# Editing a nanobody against a YecA family protein

An acidic protein surface poses a particular problem for a binder. Its carboxylates are comfortable in water and costly to cover without a polar partner, while the nonpolar side chains between them call for close packing. The site studied here, on a YecA family protein from Gammaproteobacteria, presented both kinds of chemistry.

Target sequence: MIGEQLLTFDDLEDILAEHECETQASEFQGMICGLFAGGLGNDGKSWKSPVMQHLNEGKLFPAPVMSQLDDYIQFLGEQLEKDIFELDLSMPPETASIEERLNSICQWSQGFLLGYGMQLGNQKLNSEELDEALEDLMEISQVDLAVEETEEMEQALYTVIEHVRVTSQVIYLETRGQLQAALQQMQSSKQSIH

Starting nanobody: QVQLVESGGGLVQAGGSLRLSCAASGRHFKFRRVGWFRRAPGKEREFVATIILSLDIIFYTDSVKGRFTISRDHAKNTVSLQMNSLRPEDTAVYYCAAGRNYFIDVYSEEMDYWGQGTRVTVSA

This is the structural model for those sequences.
Amino acid sequence: MIGEQLLTFDDLEDILAEHECETQASEFQGMICGLFAGGLGNDGKSWKSPVMQHLNEGKLFPAPVMSQLDDYIQFLGEQLEKDIFELDLSMPPETASIEERLNSICQWSQGFLLGYGMQLGNQKLNSEELDEALEDLMEISQVDLAVEETEEMEQALYTVIEHVRVTSQVIYLETRGQLQAALQQMQSSKQSIH
Amino acid sequence: QVQLVESGGGLVQAGGSLRLSCAASGRHFKFRRVGWFRRAPGKEREFVATIILSLDIIFYTDSVKGRFTISRDHAKNTVSLQMNSLRPEDTAVYYCAAGRNYFIDVYSEEMDYWGQGTRVTVSA
């Protein structure tokens, strides 16, 4: 697992295009990270239902492709657990236009919010920090793409990408922390001395 | 209804300074962007400066870089434009504008709310 080559942006694009999925690679990675942030277990199987329902109307890809996706998804889950926001967002190369890269970070953010909502459902978590992070990510996901190719805009894009990375990490940590606390409270009630 | 109110305009000699402020009344939501635009006599309104509030991303038009500074006053919940080293060509009506979205074309006048403007006159 450690040191294995992760599916690249182009690899994901090729898989998705080959199977005629409307979802693009940035949205796909975002959705997986959002599912984990919402509480998805990294068990090699729980991802299949929500992901394949979204990608392919519930139909599985051929077994070799499903295995590649499973390895990729497990790796992402491990990266998020390390509590280090060094996750490389699945994005076009830096030689791509600012507009293309901005569109991809918007797609990533849309995917994250979709996966988060699918997994968390209608649960309400009481956190001002979480509410602010979700609101910021929602607004970034709606960005209009009329941008100029300037050094100032390049720097702004870098700032946006870093903000998305940090904000998604905040959502992940706060949500899973609250879910863990709720689970511990239930376990303590069952194990408490009467 | 949200209303933006500019203040701080006036008459100043070349080389002087003015500080414009933009305040909102009747606010029921958070702005994501605040910008300053200006209309010189006989000209179209043009972009001056913008701040994307939660990201601290700031843009200026080239002619004001190094002379103007846009900033947020957290205590008063206002956005200000500090204008230094003023020149006669800075004479204009200055408008504050606010948007609810993060990124639109940052130079665009497609803003959700506009102030009525404050006049700045820079004499030679």
């Amino acid at each position: 697992m450690i040191g294995e080559q992760l599916l690249t942006f182009d690899d994901l694009e090729d898989i998705l295009a080959e199977h005629e999925c409307e979802t693009q690679a940035s949205e796909f990675q975002g959705m997986i990270c959002g599912l984990f942030a919402g509480g998805l277990g990294n068990d090699g199987k729980s991802w299949k239902s929500p992901v394949m329902q979204h990608l392919n109307e519930g139909k599985l890809f051929p077994a070799p492709v499903m295995s590649q996706l499973d390895d990729y998804i497990q790796f992402l889950g491990e990266q998020l657990e390390k509590d280090i926001f060094e996750l490389d967002l699945s994005m076009p190369p830096e030689t791509a236009s600012i507009e293309e890269r901005l569109n991809s970070i918007c797609q990533w953010s849309q995917g994250f919010l979709l996966g988060y909502g699918m997994q968390l459902g209608n649960q309400k978590l009481n956190s001002e920090e979480l509410d602010e992070a979700l609101e910021d990510l929602m607004e970034i996901s709606q960005v209009d793409l009329a941008v100029e190719e300037t050094e100032e805009m390049e720097q702004a894009l870098y700032t946006v990408i870093e903000h998305v990375r940090v904000t998604s990490q905040v959502i992940y940590l706060e949500t899973r922390g609250q879910l863990q606390a709720a689970l511990q409270q239930m376990q303590s009630s069952k194990q408490s001395i009467h | 209804q949200v209303q933006l109110v500019e203040s701080g305009g006036g008459l100043v000699q070349a080389g002087g300074s003015l500080r414009l402020s933009c305040a909102a009344s009747g606010r029921h939501f958070k702005f994501r962007r605040v910008g300053w635009f200006r209309r010189a006599p006989g000209k179209e309104r043009e972009f001056v400066a913008t701040i994307i509030l939660s990201l601290d991303i700031i843009f200026y038009t080239d002619s004001v870089k190094g002379r103007f500074t846009i900033s947020r006053d957290h205590a008063k919940n206002t956005v200000s434009l500090q204008m230094n080293s003023l020149r006669p060509e800075d004479t204009a009506v200055y408008y504050c504008a606010a948007g609810r979205n993060y990124f639109i074309d940052v130079y665009s006048e497609e803003m959700d709310y506009w102030g009525q403007g404050t006049r700045v006159t820079v004499s030679a």

All structures and binding effects described here came from computation, and none was measured. Residues are numbered sequentially along each chain, without an antibody numbering scheme.

In the starting model, the binder's R32 in CDR1 and K65 in the framework formed salt bridges with target E135 and E152, respectively. CDR2 lay against the target helix bearing M153, A156, T159 and H163, while CDR3 reached the stretch from D136 to A146. Each variant was built on, and compared with, the best design so far, called the working design.

## F103→W and I104→F

In CDR3, F103 packed against target V143 and V160 and shared a backbone hydrogen bond with D144, which binder I104 only grazed. With both side chains enlarged, computed binding went up, and this variant became the working design.

W103 merely brushed V143, but F104 settled against target L102, V147, M153 and V160. Covering this nonpolar patch with a ring probably explained the gain, although neither edit was tested alone.

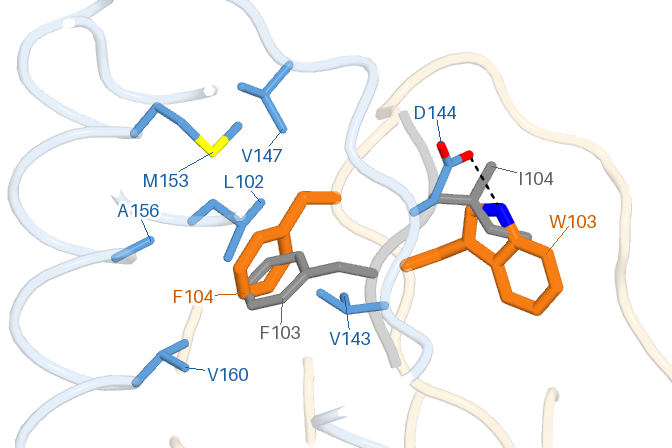
F103→W and I104→F near target V143, V147, M153 and V160, with old side chains gray, new ones orange and target residues blue. Only one of the repeated predictions is pictured each time, with dashes for its possible hydrogen bonds; the text follows the consensus of the predictions, so the two can differ.

## Y102→F and E110→R

CDR3's Y102 hydrogen-bonded to target D136 and rested against D136, E139 and I140, whereas binder E110 had no lasting contact. The edits were predicted to be harmful.

Without the hydroxyl, F102 lost D136, though it kept its other packing and made a backbone hydrogen bond to E139. R110 found no partner. The contacts did not establish which edit was responsible.

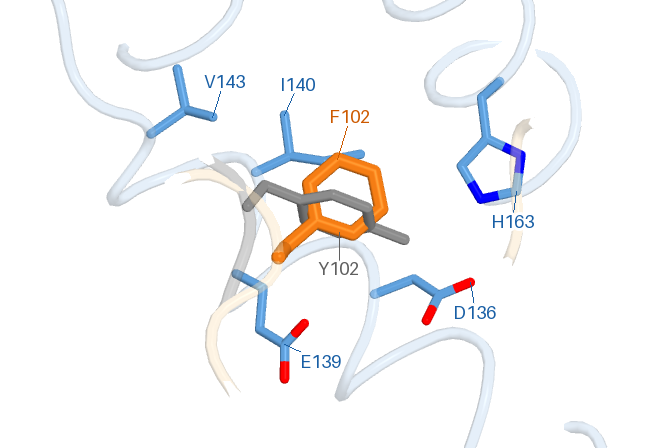
Y102→F beside target D136, E139 and I140.

## L55→I and Y102→F

This variant again removed the hydroxyl facing target D136, and also reshaped CDR2's L55, which leaned on target H163. Predicted binding was greatly reduced.

No reliable binding pose emerged. Isoleucine branches closer to the backbone than leucine and may have fitted poorly, but there were no contacts to confirm this.

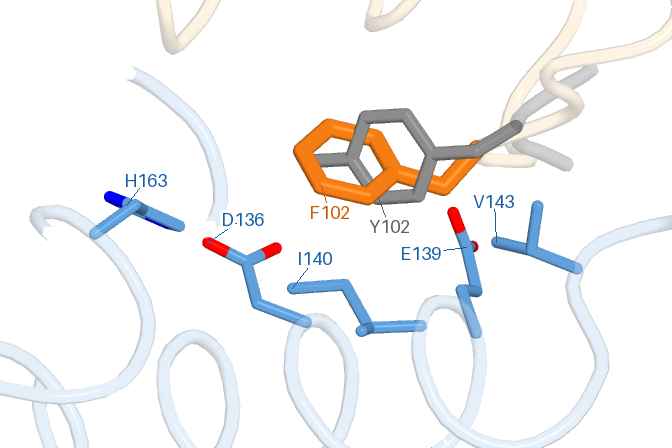
Y102→F among target D136, E139, I140 and H163.

## Y102→F and D105→G

Here the same edit opposite target D136 accompanied removal of the D105 side chain, which lay against target A146. Computed binding went down sharply.

The binder could not be placed with confidence. Glycine may have loosened CDR3, although Y102→F, common to three unfavorable variants, was also suspect.

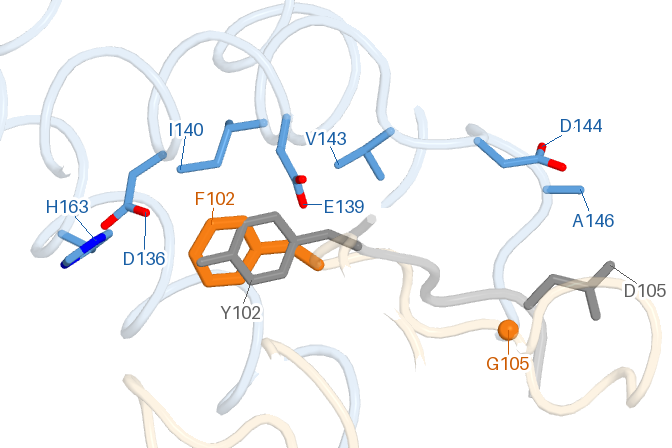
Y102→F and D105→G with target D136, E139, D144 and A146.

## Y102→D and W103→R

Two CDR3 aromatics became charged: Y102, still bonded to target D136, and W103, at the edge of target V143. Predicted binding was greatly improved, and both edits joined F104 in the working design.

D102 packed against target E139 and made a backbone hydrogen bond to it despite their like charges, so the bond to D136 was evidently dispensable. R103 had no steady partner. Elsewhere, binder K30 and R32 gained salt bridges to target E135 and E139, respectively, and F104 reached V143. Shedding two bulky rings may have let the binder seat better, with arginine suiting the acidic surroundings, but neither edit could be credited separately.

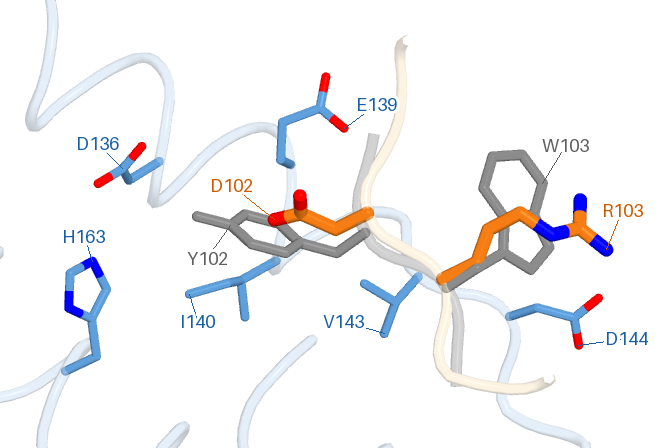
Y102→D and W103→R near target D136, E139, V143 and D144.

## K30→R and R103→W

CDR1's K30, paired with target E135, became arginine, while the unpartnered R103 returned to tryptophan. The combination was predicted to be very harmful.

R30 kept the salt bridge, and W103 packed broadly over target D136, E139, I140, V143, V160 and H163. However, binder D102 lost its hydrogen bond to E139, and I57 left target A156. The ring may have covered carboxylates without compensating them, a reminder that broader contact need not be favorable.

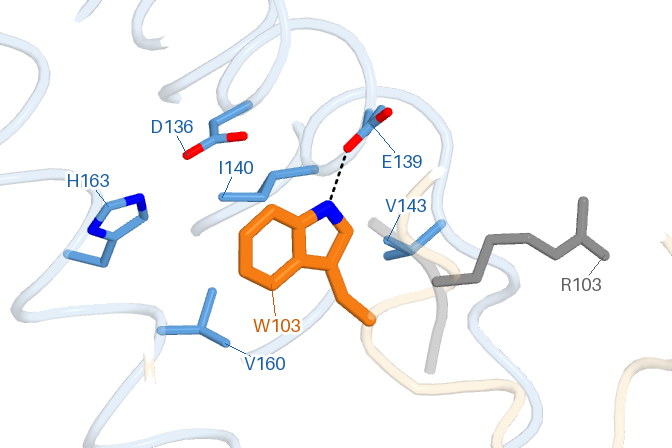
R103→W near target D136, I140, V160 and H163, with the earlier binder overlaid on the variant's pose.

## F59→W and D102→H

F59 in CDR2 lay against target E152 and M153, and D102 against target E139. When both were enlarged, computed binding went far down.

The model offered no dependable pose. Crowding at either position was plausible but unconfirmed.

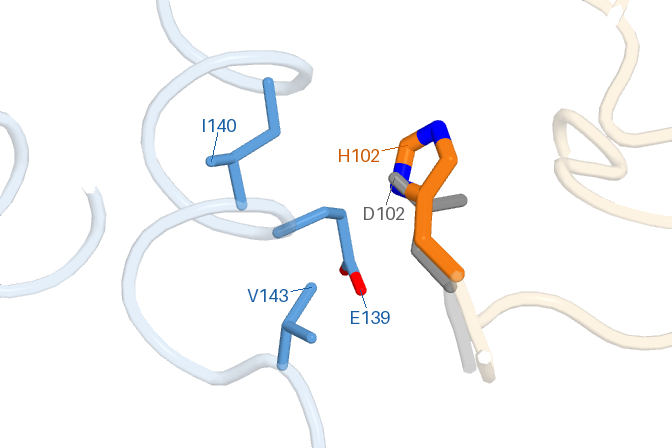
D102→H beside target E139, I140 and V143.

## I57→V and R103→W

CDR2's I57, nestled against target A156 and T159, was shortened by one carbon, and tryptophan again replaced the free R103. A large reduction in predicted binding followed.

The placement was too uncertain to read contacts. Both returns to tryptophan had now fared badly, suggesting that R103 was useful without a fixed partner, perhaps through longer-range attraction. Each, however, came with another edit.

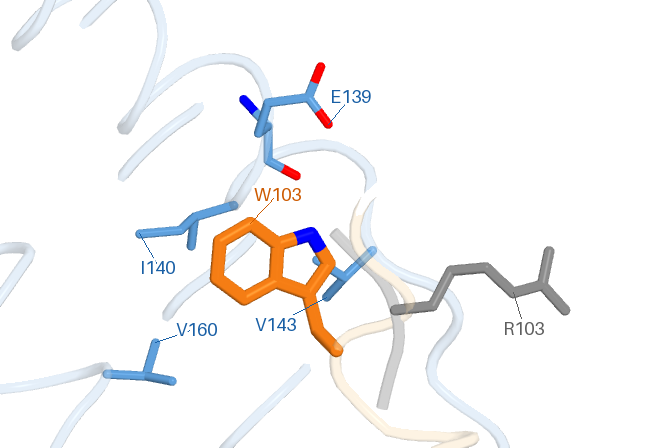
R103→W near target E139, I140, V143 and V160, with the variant overlaid on the earlier pose.

## R32→Y and D105→N

In the working design, R32 formed salt bridges with target E135, D136 and E139, while D105 sat near the like charge of target D144. Neutralizing both was predicted to be strongly harmful.

No convincing complex resulted. Any relief of repulsion at D144 was probably outweighed by removing a positive charge from a cluster of acids.

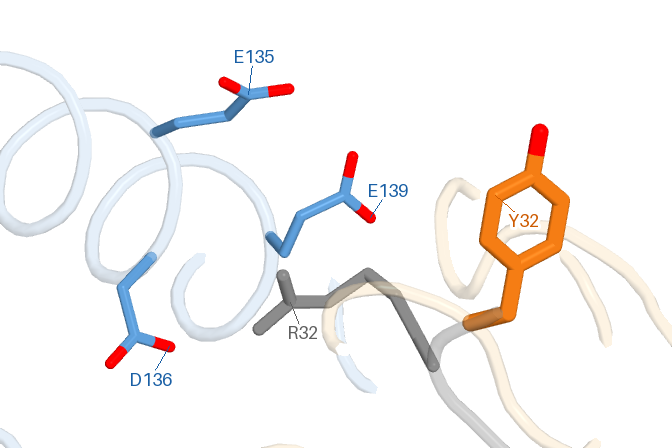
R32→Y facing target E135, D136 and E139.

## L55→Y and D102→M

L55 touched target H163, and D102 held its backbone hydrogen bond to target E139. With tyrosine and methionine in their places, computed binding went down steeply.

The binder's position remained unresolved. Like histidine earlier, methionine was larger than aspartate and might have hindered close seating, though the new ring in CDR2 could equally have interfered.

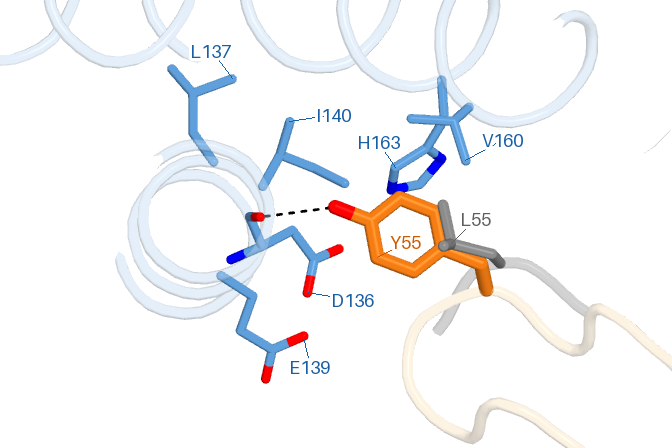
L55→Y near target D136, I140, V160 and H163.

## R32→Y and F104→G

These edits removed the arginine facing target E135, D136 and E139 and the ring covering target V143, M153 and V160. Predicted binding was severely reduced.

The nanobody adopted a different pose, with Y32 grazing target F85 and G104 making a backbone hydrogen bond to target Q180. Losing a charged and a nonpolar anchor together likely left too little to hold the original arrangement.

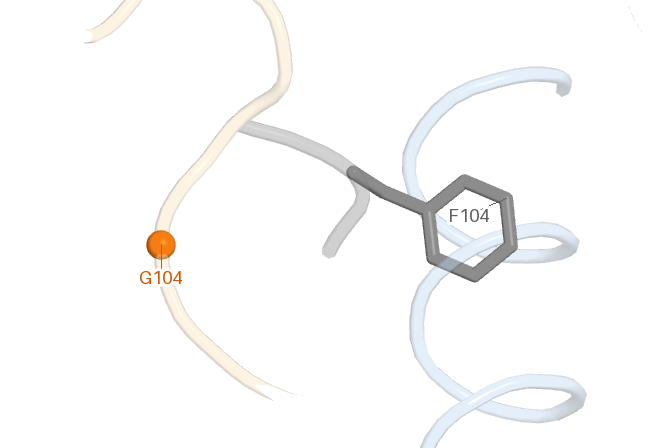
F104→G with the earlier binder overlaid on the variant's pose and no target residue near enough to draw.

## R32→Y and S54→D

The salt-bridging R32 was replaced along with CDR2's S54, which lightly touched target D136 and H163. Computed binding went down by a wide margin.

There was no trustworthy pose to inspect. Removing a positive charge and adding a negative one beside the target's acids probably made approach less favorable.

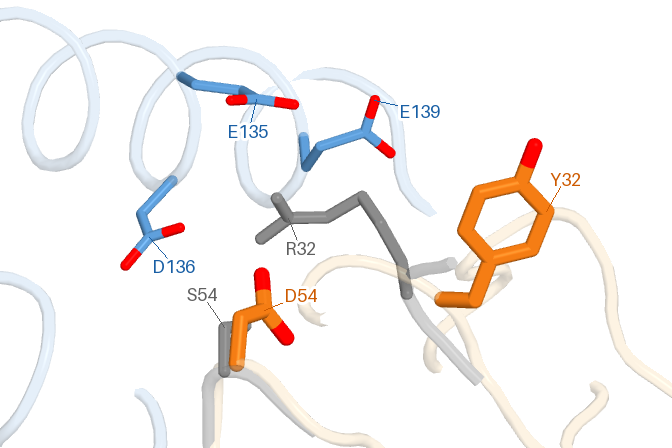
R32→Y and S54→D near target E135, D136 and E139, with the variant overlaid on the earlier pose.

## R32→Y and F59→M

Tyrosine again replaced R32 at the acidic cluster, while flexible methionine replaced the F59 ring on target E152 and M153. This pair was predicted to be highly harmful.

No clear pose was found. Every variant carrying R32→Y had fallen far, whatever its companion edit, which implicated the arginine without strictly isolating it.

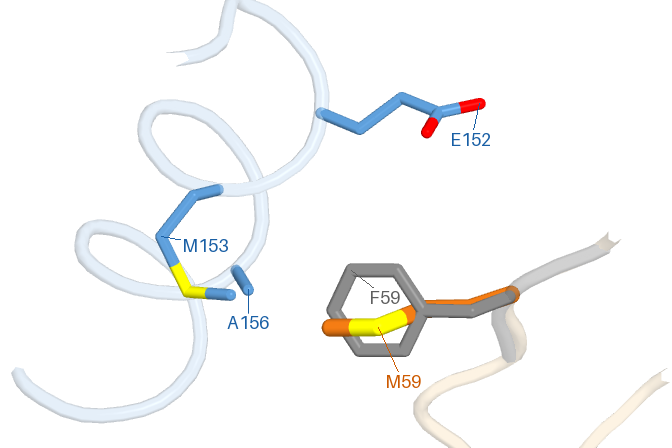
F59→M beside target E152, M153 and A156, with the variant overlaid on the earlier pose.

## F59→N and R100→K

F59, on target E152 and M153, became small and polar, and CDR3's R100, which skimmed target E139, became lysine. Predicted binding was much reduced.

Contacts could not be assigned reliably. Since lysine preserved the charge, lost aromatic packing on M153 seemed the likelier cause.

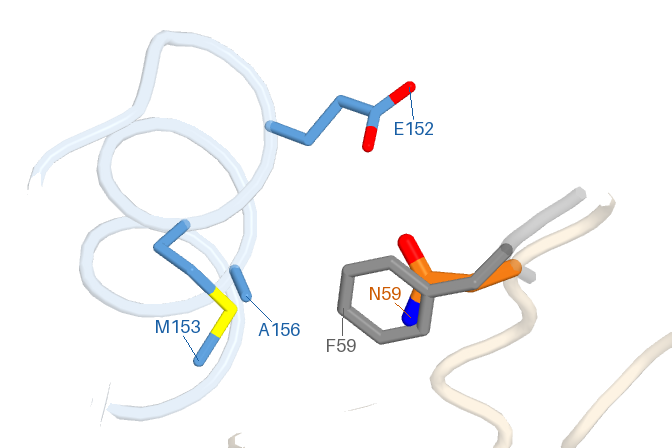
F59→N facing target E152, M153 and A156.

## R100→Y and N101→Y

Both CDR3 residues met target E139, R100 glancingly and N101 through a hydrogen bond. Turning them into tyrosines sent computed binding far down.

The model settled on no credible arrangement. Two large rings may have been poor substitutes for a positive charge and a compact hydrogen-bond donor beside a carboxylate.

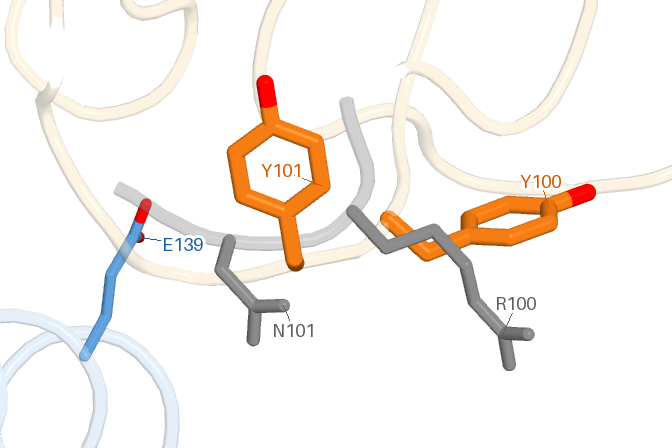
R100→Y and N101→Y beside target E139.

## F29→V and S54→R

CDR1's F29 had no persistent target contact, and S54 only just reached target D136 and H163. Predicted binding was essentially unchanged, so the working design was retained.

V29 also lacked a partner, while R54 formed salt bridges with target E132 and D136. These may have only repaid the cost of displacing water and ordering a long side chain, or F29→V may have offset a gain.

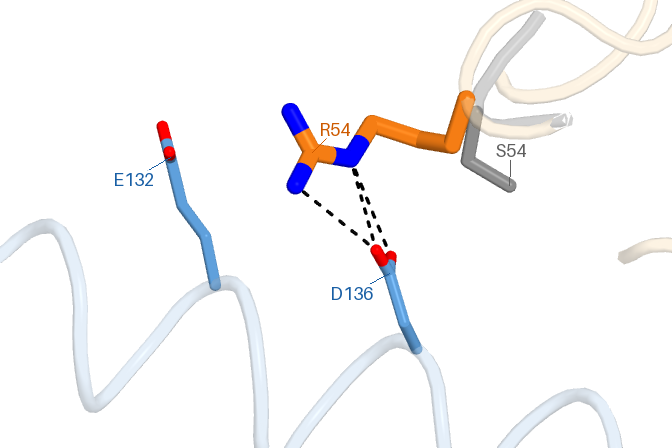
S54→R with target E132 and D136.

## K30→S and N101→K

This variant took a positive charge from K30, paired with target E135, and placed one at N101, hydrogen-bonded to target E139. Computed binding went down heavily.

S30 made no steady contact, and K101 only brushed target E139 and Q142. Binder R32 lost its bridge to E135, and D102 lost its hold on E139, although R103 gained a bridge to target D144. With net charge unchanged, the result suggested that the placement of polar groups mattered.

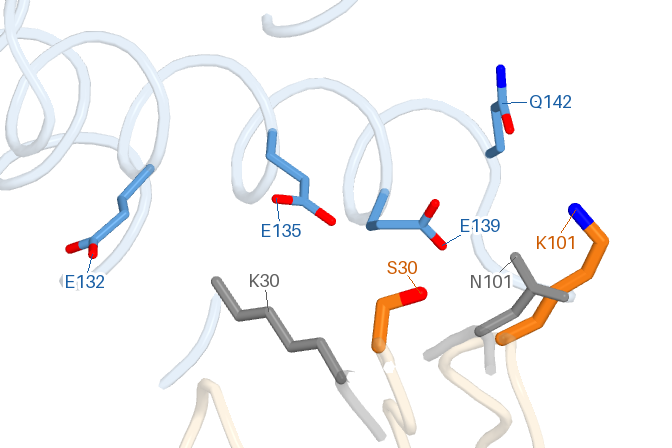
K30→S and N101→K near target E132, E135, E139 and Q142.

## The design with Y102→D, F103→R and I104→F

The best design overall came from the fifth variant and carried D102, R103 and F104. Its predicted binding was greatly improved over the start, and its interface was modelled with moderate confidence.

Final sequence: QVQLVESGGGLVQAGGSLRLSCAASGRHFKFRRVGWFRRAPGKEREFVATIILSLDIIFYTDSVKGRFTISRDHAKNTVSLQMNSLRPEDTAVYYCAAGRNDRFDVYSEEMDYWGQGTRVTVSA

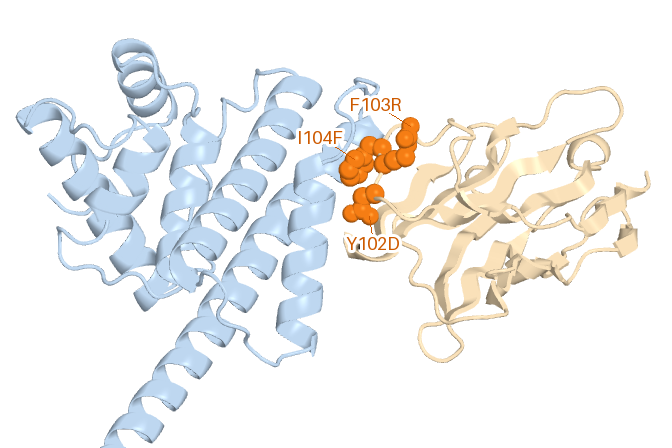
The whole final complex, with the target pale blue, the binder pale orange and side chains that differ from the start as orange spheres.

## What this target wants from a binder

The predictions favored well-placed positive charge at the target's E135, D136 and E139. Binder R32 was central, supported by lysine at 30 and a hydrogen-bonding asparagine at 101. At binder positions 102 and 103, aspartate with arginine was preferred to the aromatic pairs tried, for reasons their direct contacts did not fully explain.

They also favored nonpolar cover next to those acids: phenylalanine at binder position 104 over target V143, M153 and V160, and CDR2's L55, I57 and F59 along the helix from target E152 to H163. Binder K65 paired with target E152 and binder Y107 rested on target E148, but neither was tested.

Because edits came in pairs, lessons about single positions remained inferences. Within that limit, the predictions argued against replacing R32 with tyrosine, removing the rings at 59 or 104, reshaping the CDR2 packing residues, or filling positions 100 to 103 with aromatics. Extra packing or salt bridges did not by themselves improve predicted binding, and the favored design engaged the acidic cluster and the nonpolar patch together.